The binder, an antibody Fv, covered a mixed surface on a bacterial BrnT family toxin: hydrophobic side chains on the strands, an acidic loop beside them, and a helix rich in both positive and negative charges.

Target sequence: MKFEWDTKKEKSNIKKHEVSFEQAAYVFSDAYSLTLFDEEHSEDEDRWILLGKSLNEILLVVVHTFRDKDGIEIVRIISARNATKKEQKIYNERCPL

Starting design: VH: QVQLVQSGAEVKKPGASVKVSCKAFGYTFTNYDIHWVRQAPGQGLEWVGWINPDNGRTNYAQKFQGRVTMTRDTSISTAYMELSRLRSDDTAVYYCARIRFTADVPTGLAYWGQGTMVTVSS VL: DIQMTQSPSSVSASVGDRVTIACRASQSIDDDLNWYQQRPGKAPQLLIYAASTLLSGVPSRFSGSGSGTDFTLTINSLQPEDFATYYCQQDYSSTSTFGGGTKLEIK

Folding the sequences together gives this model.
């Protein structure tokens, strides 16, 4: 799986949320992650929401798109933040344990 | 584009059971819980419970524990609510509903089925 | 289950009036409070989530406030389409509950 992102957006995201897109990329390795379509922000390009754990068991919300370049699927990370208490409950209720 | 389409009206006698269906369109069915909410004629909304369609886990309001069973068939993207030992005060419109999920915060129940009238009369 | 108490149960008001509807939870639910509008014969429609956030497309005359146990829905300058029944709902617990409803009627 290959990743890309805008470095200016990553710097803004770190300032706002204290989460790097490198931390966000690890969430794609969580076998219990939940990938959801962003039903509010998908007008121009389909946006996806990934709810899952990064390194050190930190639960994150990662907004991303999929791009296809030369037959290779690339994940473009748009934003990342810590999950809210409500999102933690959603993750826990869908995770086996 | 998200749509929930429910089964048709039912007329039942006291002591019988009813099974209402809710077919999901326009999204990945297993990714979102399905909630059930009922409303007796002239009365308020009453939450019945939810089902996780991925693993089949359920949670029911205390009032319905022991009488309600929620199931799903993932092959046809359909959730079911079965209510047993029906009595006249179970007469209500039964709705299925789903949250709208956004990057900002999970919302409340933003997508609703059209409702299924269940009438229990002798 | 967390009990949700709405007041008043009904309100008579005129077009242009300001109306406030209260909702109280039996325990703290943080800001996990939603507001719904239901017109006769229709399914409920979500207006406000997380106590104060308007769903996209909801008129700005609607506002929500509160946290913990005490919440309000305010409608400024009532319009004819606002005469409906309003419900609060907590989704803090895995077992959700609705308030009893407030019917808003034309005076």
């Amino acid at each position: 799986m290959k990743f890309e992102w805008d470095t200016k957006k990553e710097k803004s995201n770190i300032k706002k949320h204290e989460v790097s897109f490198e931390q966000a990329a690890y969430v794609f390795s969580d076998a219990y992650s939940l990938t959801l379509f962003d039903e509010e922000h998908s007008e121009d390009e389909d946006r996806w929401i990934l709810l899952g754990k990064s390194l050190n068991e930190i639960l994150l919300v990662v907004v991303h798109t999929f791009r296809d370049k030369d037959g290779i699927e690339i994940v473009r990370i748009i934003s990342a933040r810590n999950a809210t208490k409500k999102e933690q409950k959603i993750y826990n209720e869908r995770c086996p344990l | 584009q998200v749509q929930l389409v429910q089964s048709g009206a039912e007329v039942k006698k006291p002591g019988a059971s009813v099974k209402v269906s809710c077919k999901a369109f326009g999204y990945t069915f297993t990714n979102y819980d399905i909630h059930w909410v009922r409303q007796a004629p002239g009365q308020g909304l009453e939450w019945v419970g939810w089902i996780n369609p991925d693993n089949g886990r359920t949670n029911y309001a205390q009032k319905f524990q022991g009488r309600v069973t929620m199931t799903r068939d993932t092959s046809i993207s359909t959730a079911y609510m079965e209510l047993s030992r029906l009595r006249s005060d179970d007469t209500a419109v039964y709705y299925c509903a789903r949250i709208r999920f956004t990057a900002d915060v999970p919302t409340g129940l933003a997508y609703w089925g059209q409702g299924t009238m269940v009438t229990v009369s002798s | 289950d967390i009990q949700m108490t709405q007041s008043p149960s009904s309100v008579s008001a005129s077009v242009g009036d300001r109306v406030t509807i209260a909702c109280r939870a039996s325990q703290s639910i943080d800001d996990d409070l939603n507001w719904y509008q239901q017109r006769p014969g229709k399914a409920p429609q979500l207006l406000i989530y997380a106590a104060s956030t308007l769903l996209s497309g909801v008129p700005s005359r609607f506002s929500g406030s509160g946290s913990g146990t005490d919440f309000t829905l305010t409608i400024n300058s009532l319009q004819p389409e606002d005469f409906a029944t309003y419900y609060c709902q907590q989704d803090y617990s895995s077992t959700s509950t609705f308030g009893g409803g407030t019917k808003l009627e034309i005076k």

All structures and binding outcomes described here were computed, and none was measured. Binder residues are marked VH or VL and numbered sequentially along each chain, while residues without a chain label belong to the target. Each candidate was compared with its parent, the best design up to that point.

## Candidate 1: VH T30L and D104G

VH Thr30 and VH Asp104 used their backbones to hydrogen-bond to target Arg94 and Arg81, respectively. Replacing both was predicted to be severely damaging, and no reliable binding pose emerged. Backbone bonds depend on loop shape, which a bulkier leucine or a flexible glycine may have disturbed.

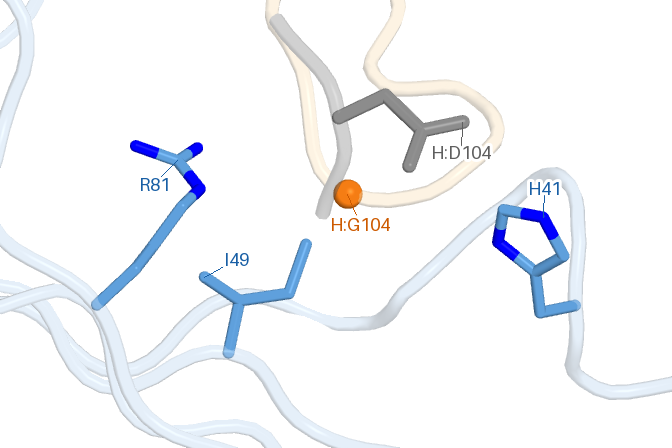
VH D104G is overlaid on the parent's pose near His41, Ile49 and Arg81, with the old side chain gray, the new residue orange and target residues blue. In every panel, a dashed line is a polar contact in that particular model; the text goes by what most predictions agree on, which may be fewer bonds.

## Candidate 2: VH Y32H

VH Tyr32, in CDR-H1, rested against Leu36 on a target strand. With histidine there, computed binding was essentially unchanged, and the parent was kept. The smaller ring still lay against Leu36, suggesting that this contact did not require tyrosine.

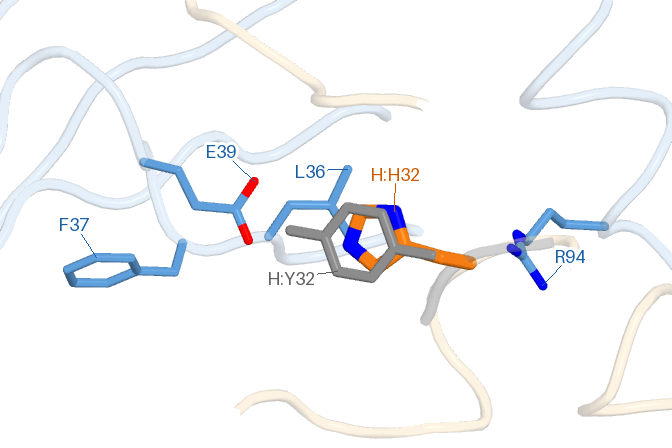
VH Y32H is shown with target Leu36, Phe37, Glu39 and Arg94.

## Candidate 3: VH N31S and R57Q

VH Asn31 touched Leu34 and Leu36 and hydrogen-bonded to the Thr35 backbone, while its own backbone bonded to Arg94. VH Arg57 bonded to the Glu93 backbone. The calculation disfavored the pair of edits and could not place the binder with confidence. Both replacements were shorter and may have fallen short of their partners.

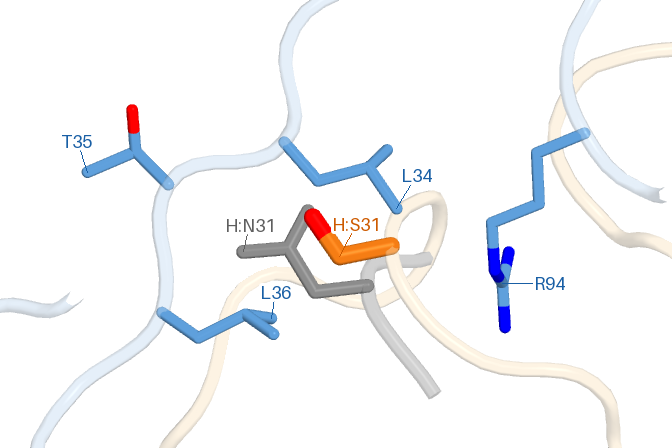
VH N31S is shown with target Leu34, Thr35, Leu36 and Arg94.

## Candidate 4: VH N52P and D104A

In the parent, VH Asn52 hydrogen-bonded to Arg94, and the VH Asp104 backbone to Arg81. Computed binding went down sharply, leaving no dependable pose. Proline may have distorted CDR-H2, or alanine may have removed polar support for CDR-H3; their effects could not be separated.

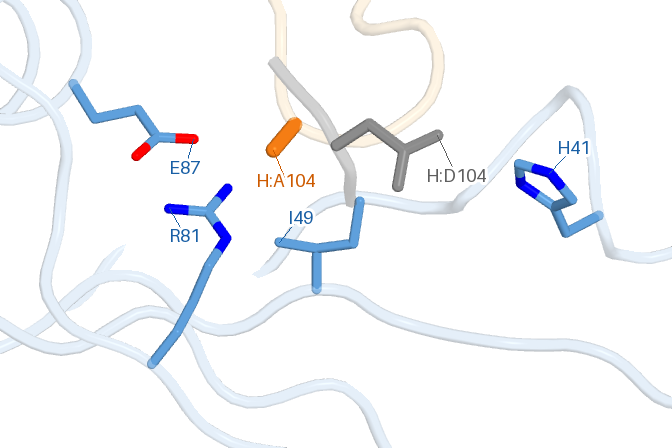
VH D104A is shown with target His41, Ile49, Arg81 and Glu87.

## Candidate 5: VH R100Y and T102H

VH Arg100 lay along Glu39 and Glu40 and bonded to the Glu39 backbone, while VH Thr102 leaned on Glu40. This candidate was strongly disfavored. Its pose was uncertain, but giving up a positive charge and adding bulky rings plausibly suited the acidic loop poorly.

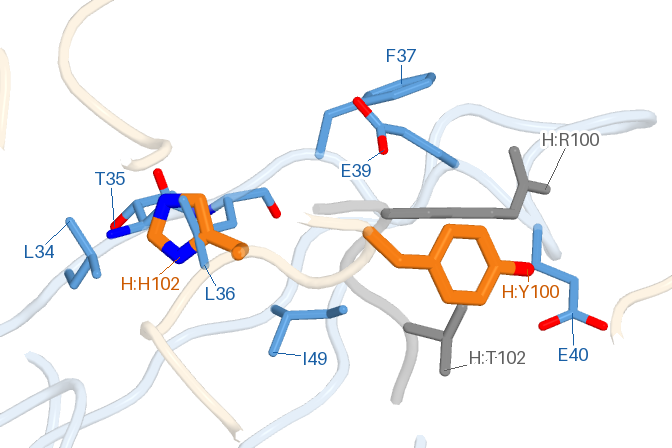
VH R100Y and T102H are overlaid on the parent's pose near target Leu36, Phe37, Glu39 and Glu40.

## Candidate 6: VH N52V

This edit removed the amide with which VH Asn52 hydrogen-bonded to Arg94. It was predicted to be advantageous and was carried forward. Valine packed against Glu93 and Arg94, and VH Asn55 gained a bond to the Glu93 backbone, although VH Phe101 lost contact with Ile49. Charged side chains have nonpolar stems, and covering them may have been worth more than a hydrogen bond that competes with water.

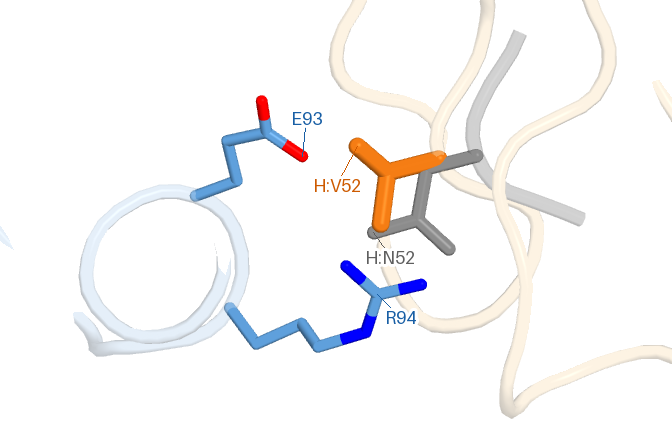
VH N52V is shown with target Glu93 and Arg94.

## Candidate 7: VH Y32H and VL S94D

In the new parent, VH Tyr32 touched Leu36 and also bonded to the Phe37 backbone, whereas VL Ser94 had no consistent partner. Computed binding went up, and both edits were kept. Histidine retained only the Leu36 contact, the aspartate grazed Lys89, and VH Pro106 drew away from Ile90. Attraction between aspartate and lysine was a plausible cause, since VH Y32H alone had been neutral, but that comparison used a different parent.

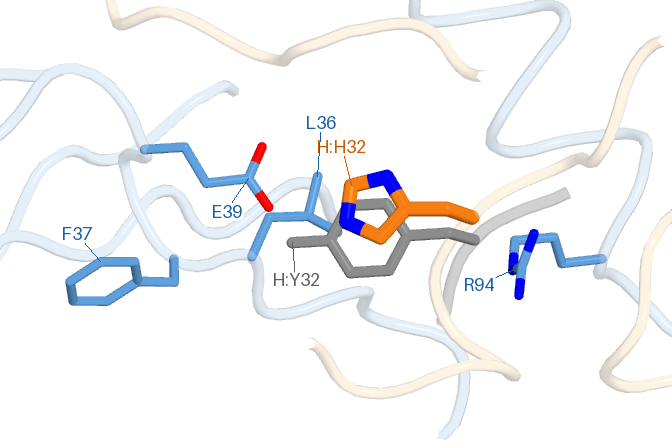
VH Y32H is shown beside target Leu36, Phe37, Glu39 and Arg94.

## Candidate 8: VH D104N and V105G

VH Asp104 made its backbone bond to Arg81, and VH Val105 only brushed Arg81, Thr84 and Glu87. The calculation favored this candidate, which became the parent. Both new residues made only glancing contacts, but VH Pro106 regained Ile90 and VL Ser56 met Glu40. Removing a negative charge near Glu87, or letting the loop relax around glycine, may have improved the fit. Neither edit was tested alone.

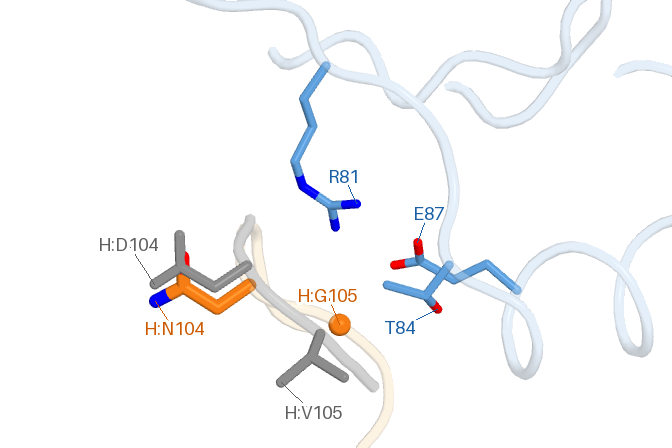
VH D104N and V105G are shown with target Arg81, Thr84 and Glu87.

## Candidate 9: VH D54Q

VH Asp54 had no lasting contact with the target. Glutamine was predicted to be tolerated, with no clear gain, so the parent stayed. The new side chain settled against Arg94 as VH Val52 lost its hold on that residue, so one contact apparently replaced another.

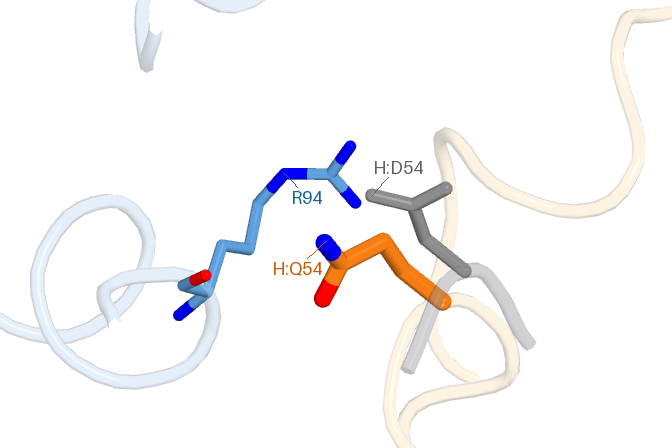
VH D54Q is shown with target Arg94.

## Candidate 10: VH R57D and I99N

By now VH Arg57 bonded to the backbones of Asn92, Glu93 and Cys95 and rested on Leu97, while VH Ile99 just reached Ile90. Computed binding fell steeply. The aspartate only skimmed Glu93, and the asparagine Glu39. Exposed carbonyls at the end of a helix suit a positive hydrogen-bond donor, so losing arginine was the likelier cause, though the other edit may have contributed.

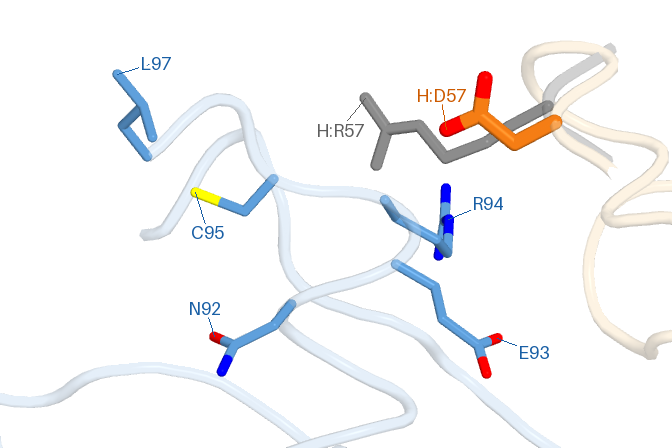
VH R57D is shown with target Asn92, Glu93, Arg94, Cys95 and Leu97.

## Candidate 11: VH D33N and R57D

VH Asp33 sat near the like charge of Glu93, and VH Arg57 held the end of the helix. Together the edits were predicted to be highly damaging. VH Asp57 had no stable partner, while VH Asn33 bonded to the Pro96 backbone and touched Leu97. Other contacts appeared too, but VH Asn31 lost Leu34 and Thr35, and VH Trp50 lost Glu93. The binder seemed to have shifted, perhaps for lack of its arginine anchor.

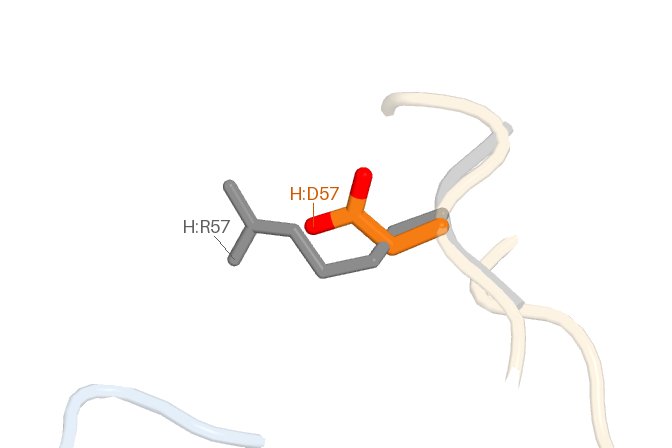
VH R57D is shown with the parent overlaid on the new pose, where no target residue is near enough to be drawn.

## Candidate 12: VH G105K

VH Gly105 lay at the margin of Arg81 and Glu87. Lysine left computed binding about level and was not adopted. It met those residues just as lightly. Elsewhere, VH Val2 reached Glu39 and the VH Asn104 backbone bonded to Arg81, while VH Thr102 lost Glu40 and VH Pro106 lost Ile90. Gains and losses probably cancelled.

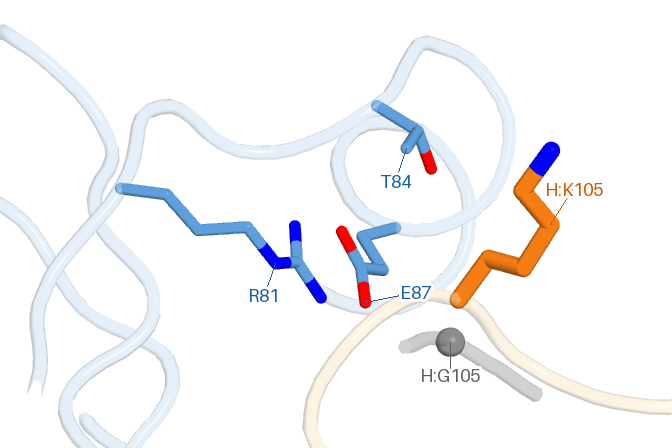
VH G105K is shown with target Arg81, Thr84 and Glu87.

## Candidate 13: VH V52Y and F101Y

VH Val52 covered Glu93 and Arg94, and VH Phe101 bridged Leu36 and Ile90. The two tyrosines were disfavored. VH Tyr101 added contact with Ile49 and a hydrogen bond to Glu87, but VH Tyr52 kept only Arg94. VH Asn31 also lost Leu34, and VH Arg57 its bond to Cys95. Extra bulk at either site may have displaced contacts more useful than those it created.

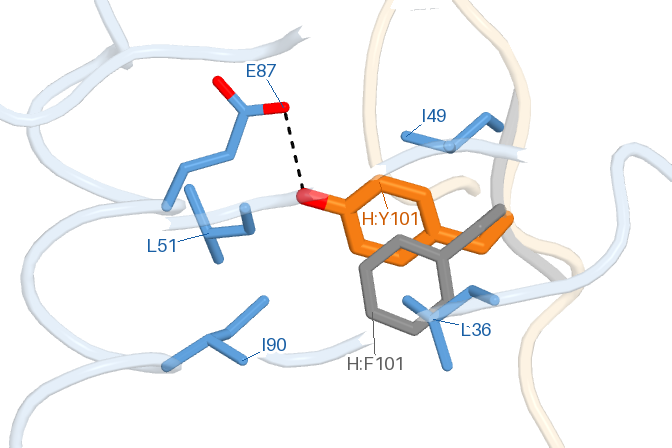
VH F101Y is shown with target Leu36, Ile49, Leu51, Glu87 and Ile90.

## Candidate 14: VH N55D

VH Asn55 hydrogen-bonded to the Glu93 backbone. With aspartate in its place, computed binding dropped a long way. That bond disappeared, as did the contacts of VH Arg57 with Cys95 and VL Ser56 with Glu40. Aspartate resembles asparagine in shape, but its charged side chain cannot donate a hydrogen bond and was probably repelled by Glu93.

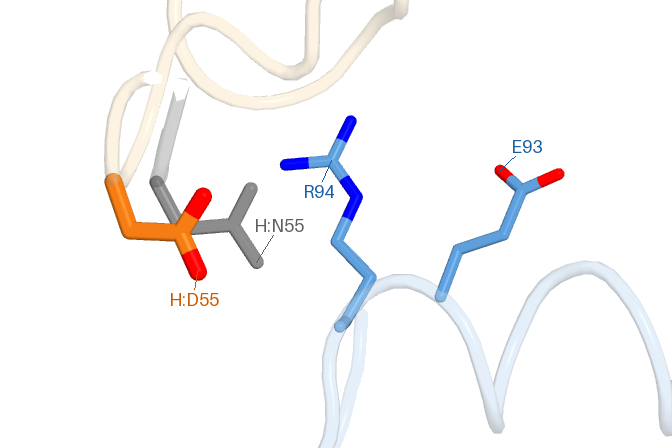
VH N55D is shown with target Glu93 and Arg94.

## Candidate 15: VH Y27N and A103Q

VH Tyr27 made faint contact with Glu39, and the VH Ala103 backbone bonded to Arg81. The calculation heavily disfavored these edits. Asparagine touched Phe37 and bonded to Glu39, and glutamine reached His41 and Val63 while keeping the Arg81 bond. VL Ser56 lost Glu40, but the contacts did not explain so large a decline.

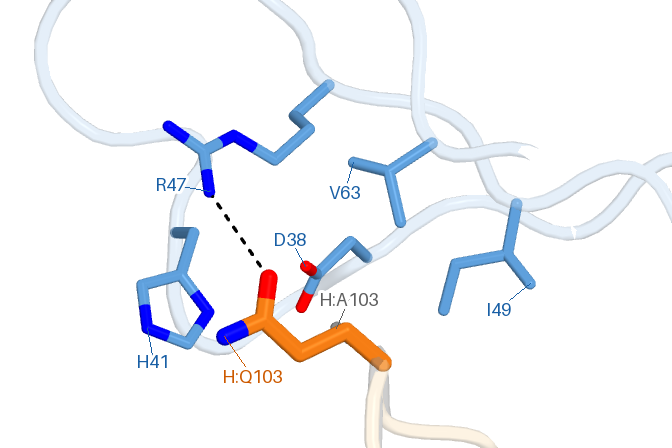
VH A103Q is shown with target Asp38, His41, Arg47, Ile49 and Val63.

## The resulting design

Candidate 8 was the best overall, with predicted binding far better than at the start and a confidently modelled interface. It carried VH Y32H, N52V, D104N and V105G, together with VL S94D.

Final design: VH: QVQLVQSGAEVKKPGASVKVSCKAFGYTFTNHDIHWVRQAPGQGLEWVGWIVPDNGRTNYAQKFQGRVTMTRDTSISTAYMELSRLRSDDTAVYYCARIRFTANGPTGLAYWGQGTMVTVSS VL: DIQMTQSPSSVSASVGDRVTIACRASQSIDDDLNWYQQRPGKAPQLLIYAASTLLSGVPSRFSGSGSGTDFTLTINSLQPEDFATYYCQQDYSDTSTFGGGTKLEIK

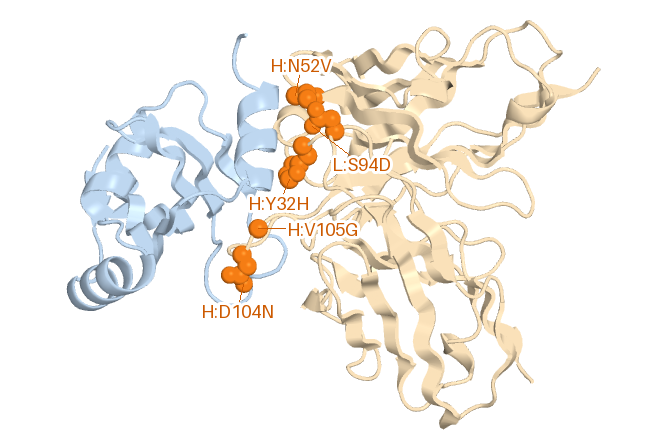
The whole final complex is shown with the target pale blue, the binder pale orange and the side chains that differ from the start as orange spheres.

## What the predictions favored

The clearest preferences lay at the end of the target helix, where single edits supported a compact nonpolar side chain at VH 52 and a neutral hydrogen-bond donor at VH 55. A long, positive donor at VH 57 also appeared important, although it was only edited in pairs.

On the strands, the modelled interface used the amide of VH Asn31 and rings at VH 32 and VH 101. VH Arg98, VH Arg100 and VH Tyr111 met the acidic loop. Along the helix, VH Pro106 supplied packing, and VL Asp32 and VL Asp91 paired with Lys86. VH 54 and VH 105 left room for variation.

The predictions argued against acidic side chains at VH 55 or VH 57. Less certainly, because the edits came in pairs, they also argued against proline or a large ring at VH 52, removing the charge at VH 100, and enlarging VH 103. Added contacts alone did not ensure better computed binding.